Mutations in a nanobody designed against a probable uroporphyrin-III C-methyltransferase

The nanobody covered a patch of this probable uroporphyrin-III C-methyltransferase formed by an exposed stretch of loop backbone, neighbouring loops, and a helix bearing both charged and hydrophobic side chains. All structures and binding outcomes were computed predictions, not measurements.

Target sequence: MAKVGVRVKVKRIYWPRDPDDGPWVLVERLWPRGVRRGSVDLWMKEAAPSPELRKWFSHDPSKWEEFRTRYLEELSRNPAVEELLEIARRGNVTLVYSARDEEHNGAVVLREFLEKALEG

Starting nanobody: QVQLQESGGGLVQAGGSLRLSCAASGNTDNLKLNGWYRQAPGKERELVASIFFDILTKYADSVKGRFTISRDNAKNTVYLQMNSLKPEDTAVYYCAAADFVEGTTPFGSEEYYDYWGQGTQVTVSS

In silico complex, binder last:
């Protein structure tokens, strides 16, 4: 039987908002250049990758699998994620990121984490 | 620029009900978080209820099951329905709003609210 569930979306913060996006949640420690504060609904920087992990990764795709593994581990121990899970249980939510790499960024990993938690 | 105006306060007997309204005017399109605070004489101002994006509500333990926060987006108005009122609910009630939410505990901290109303007195007699 198919499970009826909510959608966790991932979008680049510079893309247009769609009506069914729900809240736009920025999960990065630094505010992106050229983005007005009204462009997002919630800034959850405490759920972003640690400063050490972010600096080590430095957007290097060759480090992706290790970055993903380490960030998932950080998320599993991070109490800040509980509020985001509560939001995602109640409706659509869109995780926004500023990086140009659409496949290798923190929001992709966070969506994976949230989707797994929502299945359980 | 946003202005908030409370209404609906007054004198009520213990066990009674009141509904407070908070009308928002100005550049209201981006208000995402709304809250009600109260301050009794000689006490610090405390959170009563908050509502985020019509999805997540939070309540002070002292009002759970008795008070309900709601929002009417068409009217740009937030309500606080107060039932089973007690003398200890006597306070000035303030509505508050924010167009941006930062952090993991945004709904209960006064520093996250950008706009505040002038307050409305609620007095509950025994």
């Amino acid at each position: 039987m198919a499970k009826v569930g909510v959608r966790v979306k991932v979008k680049r913060i510079y893309w247009p908002r769609d009506p069914d996006d729900g809240p736009w949640v920025l999960v990065e420690r630094l505010w992106p250049r050229g983005v007005r504060r009204g462009s997002v609904d919630l800034w959850m920087k405490e759920a972003a990758p640690s400063p050490e992990l972010r600096k080590w990764f430095s957007h290097d795709p060759s480090k992706w699998e290790e970055f993903r593994t380490r960030y998932l581990e950080e998320l599993s121990r991070n109490p800040a994620v509980e509020e985001l899970l509560e939001i995602a249980r109640r409706g659509n939510v869109t995780l926004v990121y500023s990086a140009r790499d659409e496949e290798h960024n923190g929001a992709v990993v966070l969506r994976e984490f949230l989707e797994k938690a929502l299945e359980g | 620029q946003v202005q908030l105006q409370e209404s609906g306060g007054g004198l009520v007997q213990a066990g009674g009900s009141l509904r407070l309204s908070c009308a928002a005017s100005g550049n209201t399109d981006n208000l995402k978080l709304n809250g009600w605070y109260r301050q009794a004489p000689g006490k610090e101002r405390e959170l009563v209820a908050s509502i985020f994006f019509d999805i997540l509500t939070k309540y002070a333990d002292s009002v759970k099951g008795r008070f309900t926060i709601s929002r009417d987006n068409a009217k740009n108005t937030v309500y606080l329905q107060m039932n089973s009122l007690k003398p200890e609910d006597t306070a000035v009630y303030y509505c508050a709003a924010a167009d941006f939410v930062e952090g993991t505990t945004p709904f209960g901290s006064e520093e996250y609210y950008d706009y505040w109303g002038q307050g409305t007195q609620v007095t509950v007699s025994s």

Residues were numbered sequentially along each chain, without an antibody numbering scheme. All mutations were in the binder, and each mutant was compared with the best design so far, called the current lead.

(1) F100->N, G103->A and T104->N altered CDR3. F100 had lain against target W31, R37 and W43, G103 had hydrogen-bonded to the W43 backbone, and T104 had touched target E46 and A80. The mutant was predicted to be less able to bind. It had no reliable pose, possibly because polar asparagine suited the tryptophans poorly.

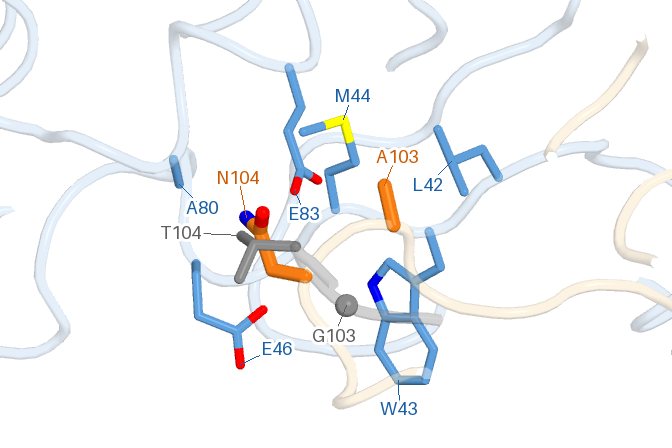
T104->N and G103->A near target W43, E46 and A80, with old side chains gray, new ones orange and target residues blue. Throughout, dashed lines are the polar contacts of just the one model drawn; the text follows the consensus of the predictions, so the two can differ.

(2) V101->S and E102->D replaced a valine that touched target L42 and bonded to the W43 backbone, and a glutamate that touched W43 and formed a salt bridge with K45. They yielded a weaker modelled grip than the current lead's. Placement was uncertain, but serine may have offered L42 too little nonpolar surface.

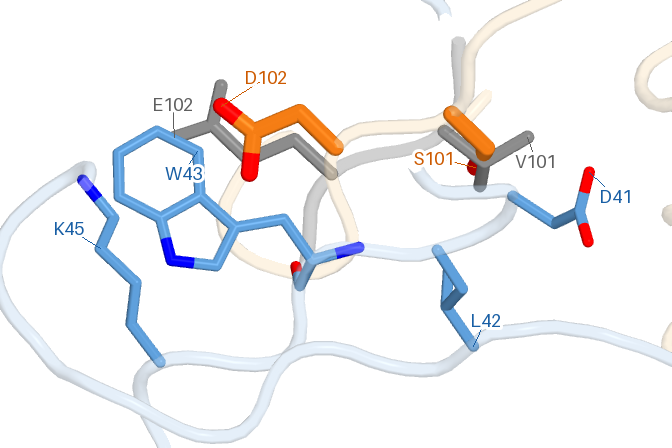
V101->S and E102->D near target L42, W43 and K45.

(3) F100->Y and G103->P changed the ring beside target W31, R37 and W43 and the glycine bonded to W43. Together they were a predicted setback. No dependable complex emerged. Proline lacks an amide hydrogen and restricts the backbone, which could have disturbed the pairing with W43.

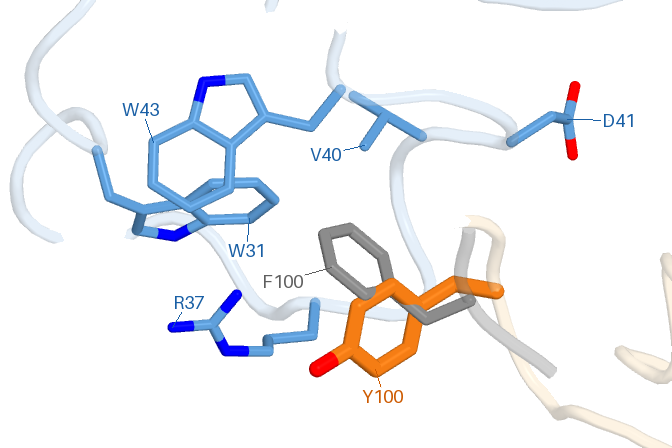
F100->Y laid onto the current lead's pose, near target W31, R37 and W43.

(4) K32->A in CDR1 removed a lysine paired with target D41, while T104->S and F107->P replaced residues touching target E46 and A80, and E83, respectively. The result was a worse predicted binder. Its contacts could not be established, though alanine could not have kept the salt bridge.

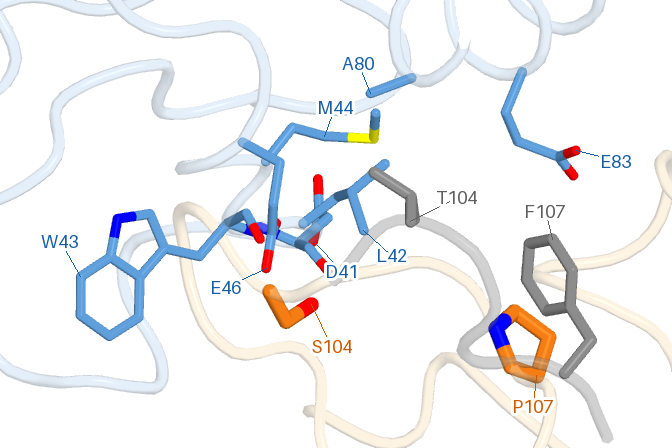
T104->S and F107->P laid onto the current lead's pose, near target E46, A80 and E83.

(5) F100->Q and E102->Y replaced two residues touching target W43, the second also paired with K45. This mutant was expected to bind less well. Its position remained unresolved, and a polar amide beside the target's tryptophans was again a plausible cost.

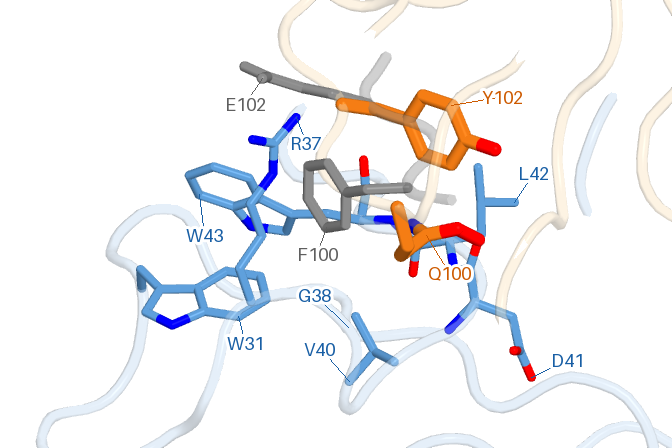
F100->Q and E102->Y near target W31, R37 and W43.

(6) F52->Y changed a CDR2 contact with target P23 and I87, while V101->A and T104->D changed residues beside target L42, W43, E46 and A80. The modelled grip loosened, and no trustworthy pose was found. Alanine may have covered L42 poorly, and target E46 may have repelled the aspartate.

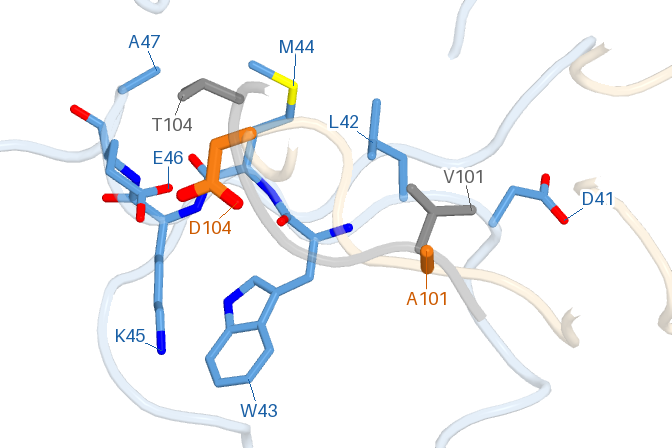
T104->D and V101->A laid onto the current lead's pose, near target L42, W43 and E46.

(7) G103->L and T104->F enlarged the glycine bonded to target W43 and the threonine against E46 and A80. The pair was computed to be a setback. The binder could not be placed with confidence, perhaps because a ring crowded the threonine's site.

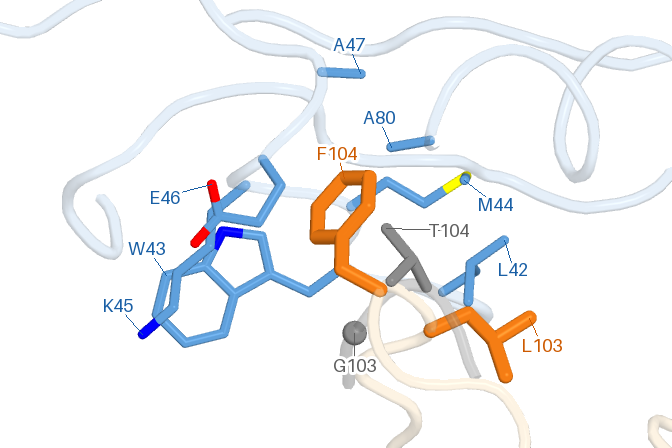
T104->F and G103->L near target W43, E46 and A80.

(8) I55->D replaced a CDR2 residue against target P23 and R90, and V101->Y replaced the valine against L42 and W43. The prediction was a worse binder, without a settled pose. Any attraction between the aspartate and target R90 was evidently insufficient, and tyrosine may have been too bulky.

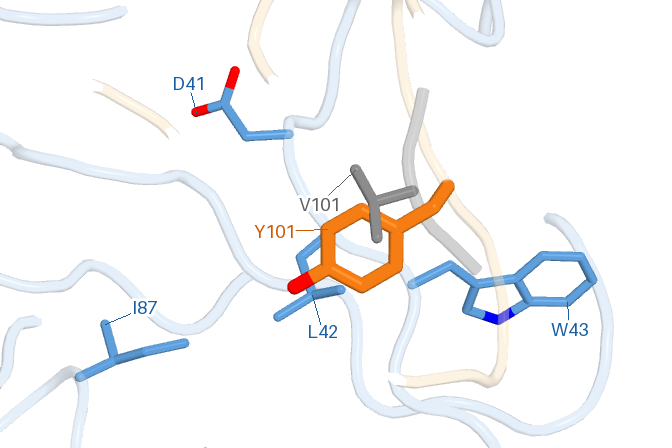
V101->Y laid onto the current lead's pose, near target L42 and W43.

(9) N34->V changed a CDR1 residue with no consistent target contact, while E102->G and T104->S changed those beside target W43, K45, E46 and A80. The mutant was predicted to be less able to bind. Its pose was doubtful. Glycine gave up the charge facing K45 and may have loosened CDR3.

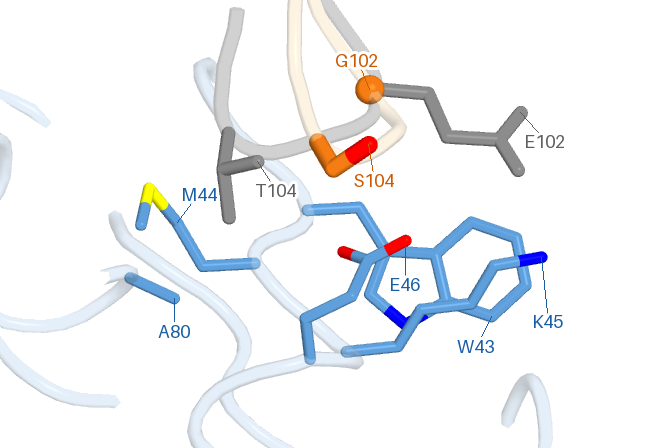
T104->S and E102->G laid onto the current lead's pose, near target K45 and E46.

(10) E102->D shortened the partner of target W43 and K45, and F107->L removed a ring resting on target E83. They yielded a less firm predicted grip than the current lead's. No reliable contacts were available to explain why such conservative mutations were costly.

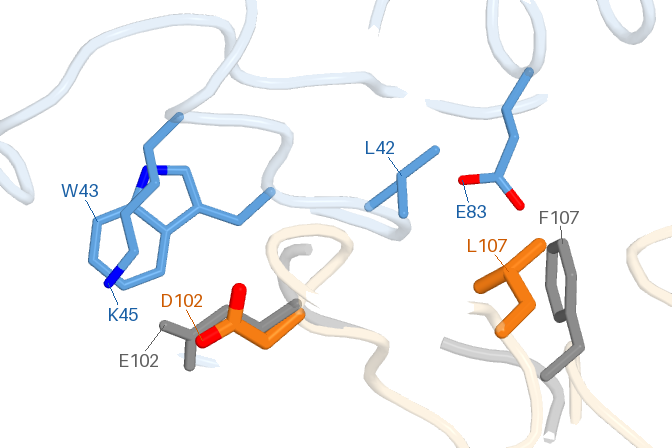
E102->D and F107->L near target W43, K45 and E83.

(11) L56->I changed a CDR2 contact with target E86 and R90, while G103->D and F107->E added acids at positions touching target W43 and E83. The combination was a modelled setback. The geometry was uncertain, but binder E107 could have repelled target E83.

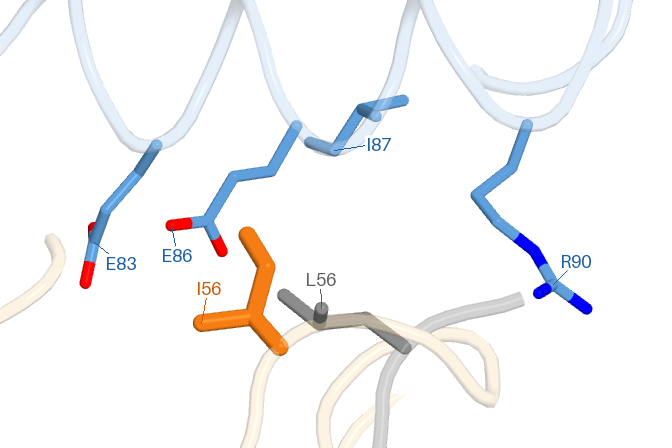
L56->I near target E83, E86, I87 and R90.

(12) F52->W, L56->V and E102->Q replaced residues touching target P23 and I87, E86 and R90, and W43 and K45, respectively. The outcome was a worse computed binder, with no convincing pose. Tryptophan may have been too large, and glutamine lacked the charge to pair with K45.

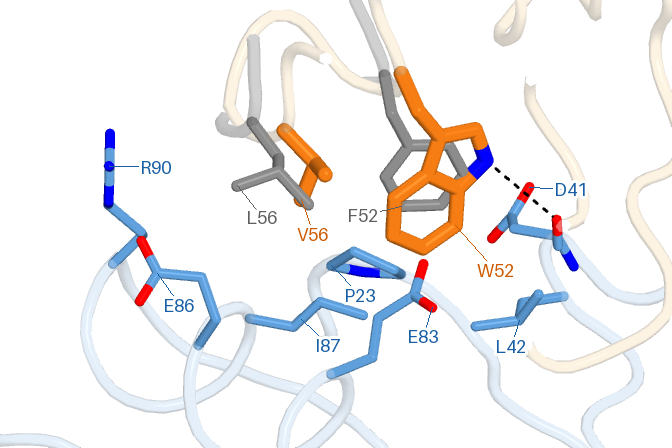
F52->W and L56->V near target P23, E86, I87 and R90.

(13) I55->R replaced the isoleucine against target P23 and R90, and Y112->R replaced a CDR3 residue with no persistent contact. The mutant was predicted to be better able to bind and became the current lead. R55 kept the old contacts and hydrogen-bonded to the backbone of target I87, G91 and N92, while its own backbone bonded to R90. Arginine probably suited the exposed carbonyls at this helix end. R112 made no stable contact in this model, although its contribution was not isolated.

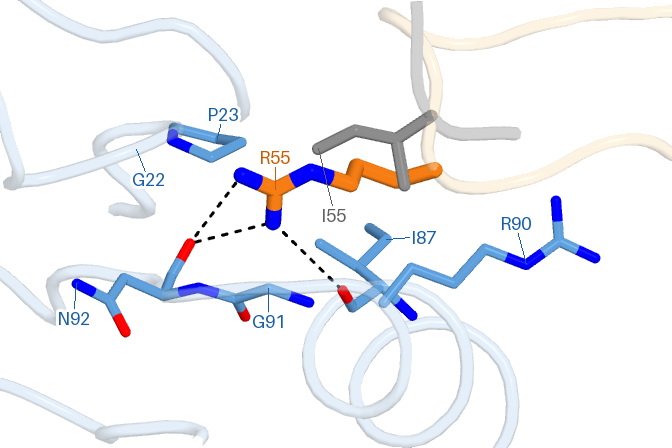
I55->R near target P23, I87, R90, G91 and N92.

(14) F53->Y and K58->R changed CDR2 residues touching target P23 and D41, and E83, respectively, and G103->D changed the glycine bonded to W43. The modelled grip was about as firm as the current lead's, so none was kept. Y53 exchanged target D41 for G22, and R58 paired with both E83 and E86. D103 added hydrogen bonds to the backbone of target K45 and E46, but the nearby negative charge of E46 may have offset them.

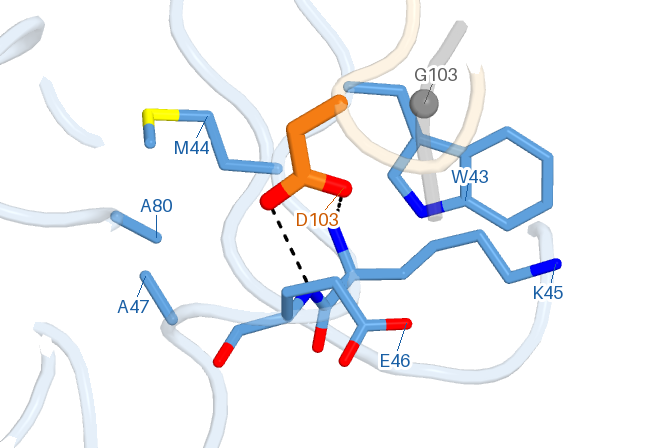
G103->D near target W43, K45 and E46.

(15) F53->L, F100->L and G103->L replaced the ring against target P23 and D41, the ring against W31, R37 and W43, and the glycine bonded to W43. They were a predicted improvement and formed the new lead. L53 kept its partners, while L100 also reached target V40, D41 and L42. L103 retained the backbone bond and nestled against target L42, M44, E83 and L84, plausibly filling hydrophobic space that glycine had left empty. Binder K58 switched from target E83 to E86. No single leucine could be credited, but the result suggested that L103 had not by itself sunk mutant 7.

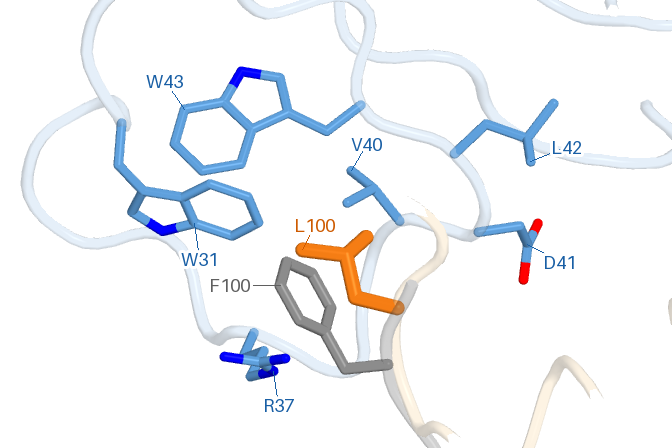
F100->L near target W31, R37, V40 and W43.

(16) F52->L, E102->D and T104->S shrank residues that touched target P23, L42 and I87, W43, and E46, respectively. The result was a better predicted binder, which became the current lead. L52 kept target L42 and I87, D102 hydrogen-bonded to the K45 backbone, and S104 bonded to the backbone of E46 and A47. Short polar side chains may have reached these groups more easily. D102 and S104 had each appeared in weaker mutants, so their value probably depended on the accompanying residues.

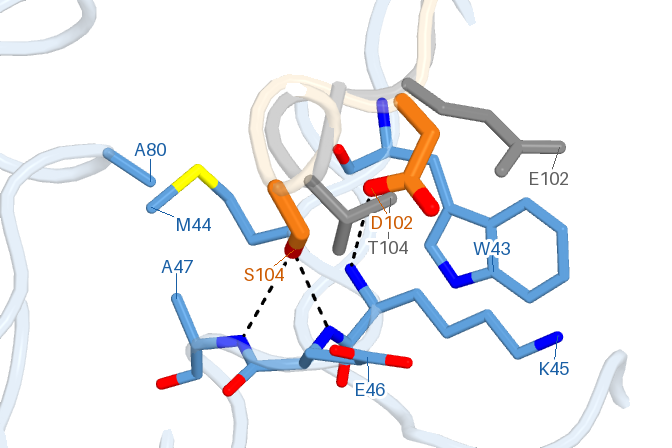
T104->S and E102->D near target K45, E46 and A47.

(17) L31->M changed a CDR1 residue without a lasting target contact, and K58->R replaced the partner of target E86. Predicted binding was essentially unchanged, and neither mutation was kept. M31 found no consistent partner and R58 preserved the salt bridge, suggesting that either positive side chain served.

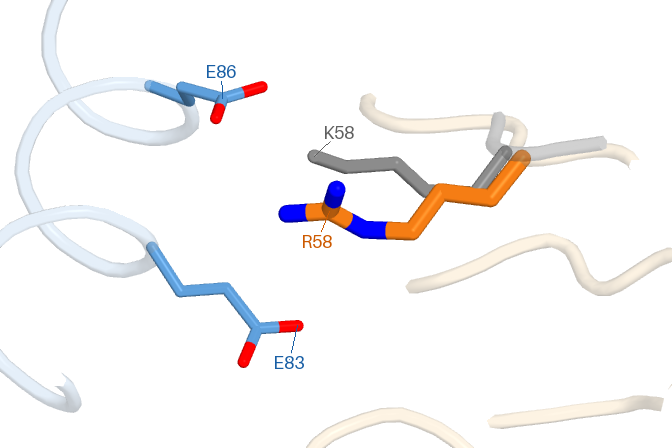
K58->R near target E83 and E86.

(18) D99->T changed a CDR3 residue that only grazed target R37, and L103->Y replaced the leucine against target L42, M44, E83 and L84. The modelled grip was far weaker, and both were discarded. T99 made no regular contact. Y103 kept the W43 backbone bond and hydrogen-bonded to E83 but lost L84, while binder L100 lost target R37. Tyrosine may have fitted the hydrophobic space poorly, although losing D99 could also have mattered.

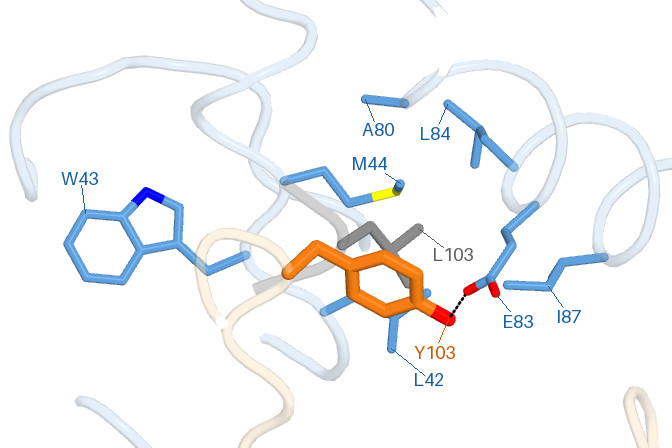
L103->Y near target L42, M44, E83 and L84.

Mutant 16 was the best overall, with a confidently modelled interface and far better predicted binding than the start. It carried F52->L, F53->L, I55->R, F100->L, E102->D, G103->L, T104->S and Y112->R.

Final nanobody: QVQLQESGGGLVQAGGSLRLSCAASGNTDNLKLNGWYRQAPGKERELVASILLDRLTKYADSVKGRFTISRDNAKNTVYLQMNSLKPEDTAVYYCAAADLVDLSTPFGSEERYDYWGQGTQVTVSS

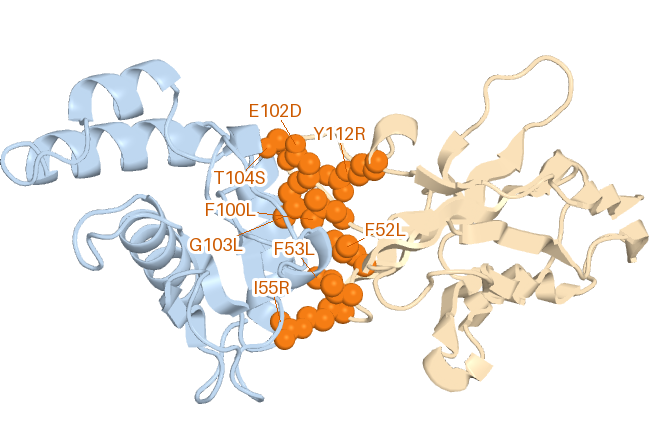
The final complex, with the target pale blue, the binder pale orange and side chains differing from the start as orange spheres.

The predictions favored a CDR3 whose backbone paired with target W43 at binder positions 101 and 103. They favored leucines at 100 and 103, against the target's tryptophans and its L42, M44 and L84 patch, and short polar residues at 102 and 104 that bonded to the target backbone from K45 to A47. In CDR2, they favored leucines at 52, 53 and 56 over target P23, L42 and I87, and arginine at 55 beside the helix end. In the final model, binder K32, K58 and R112 formed salt bridges with target D41, E86 and E83, respectively.

Because mutations were always combined, the cautions were tentative. The predictions disfavored mutants that replaced V101 or F107, put polar groups at 100, placed an acid at 55, put proline or tyrosine at 103, or introduced a bulky or acidic residue at 104.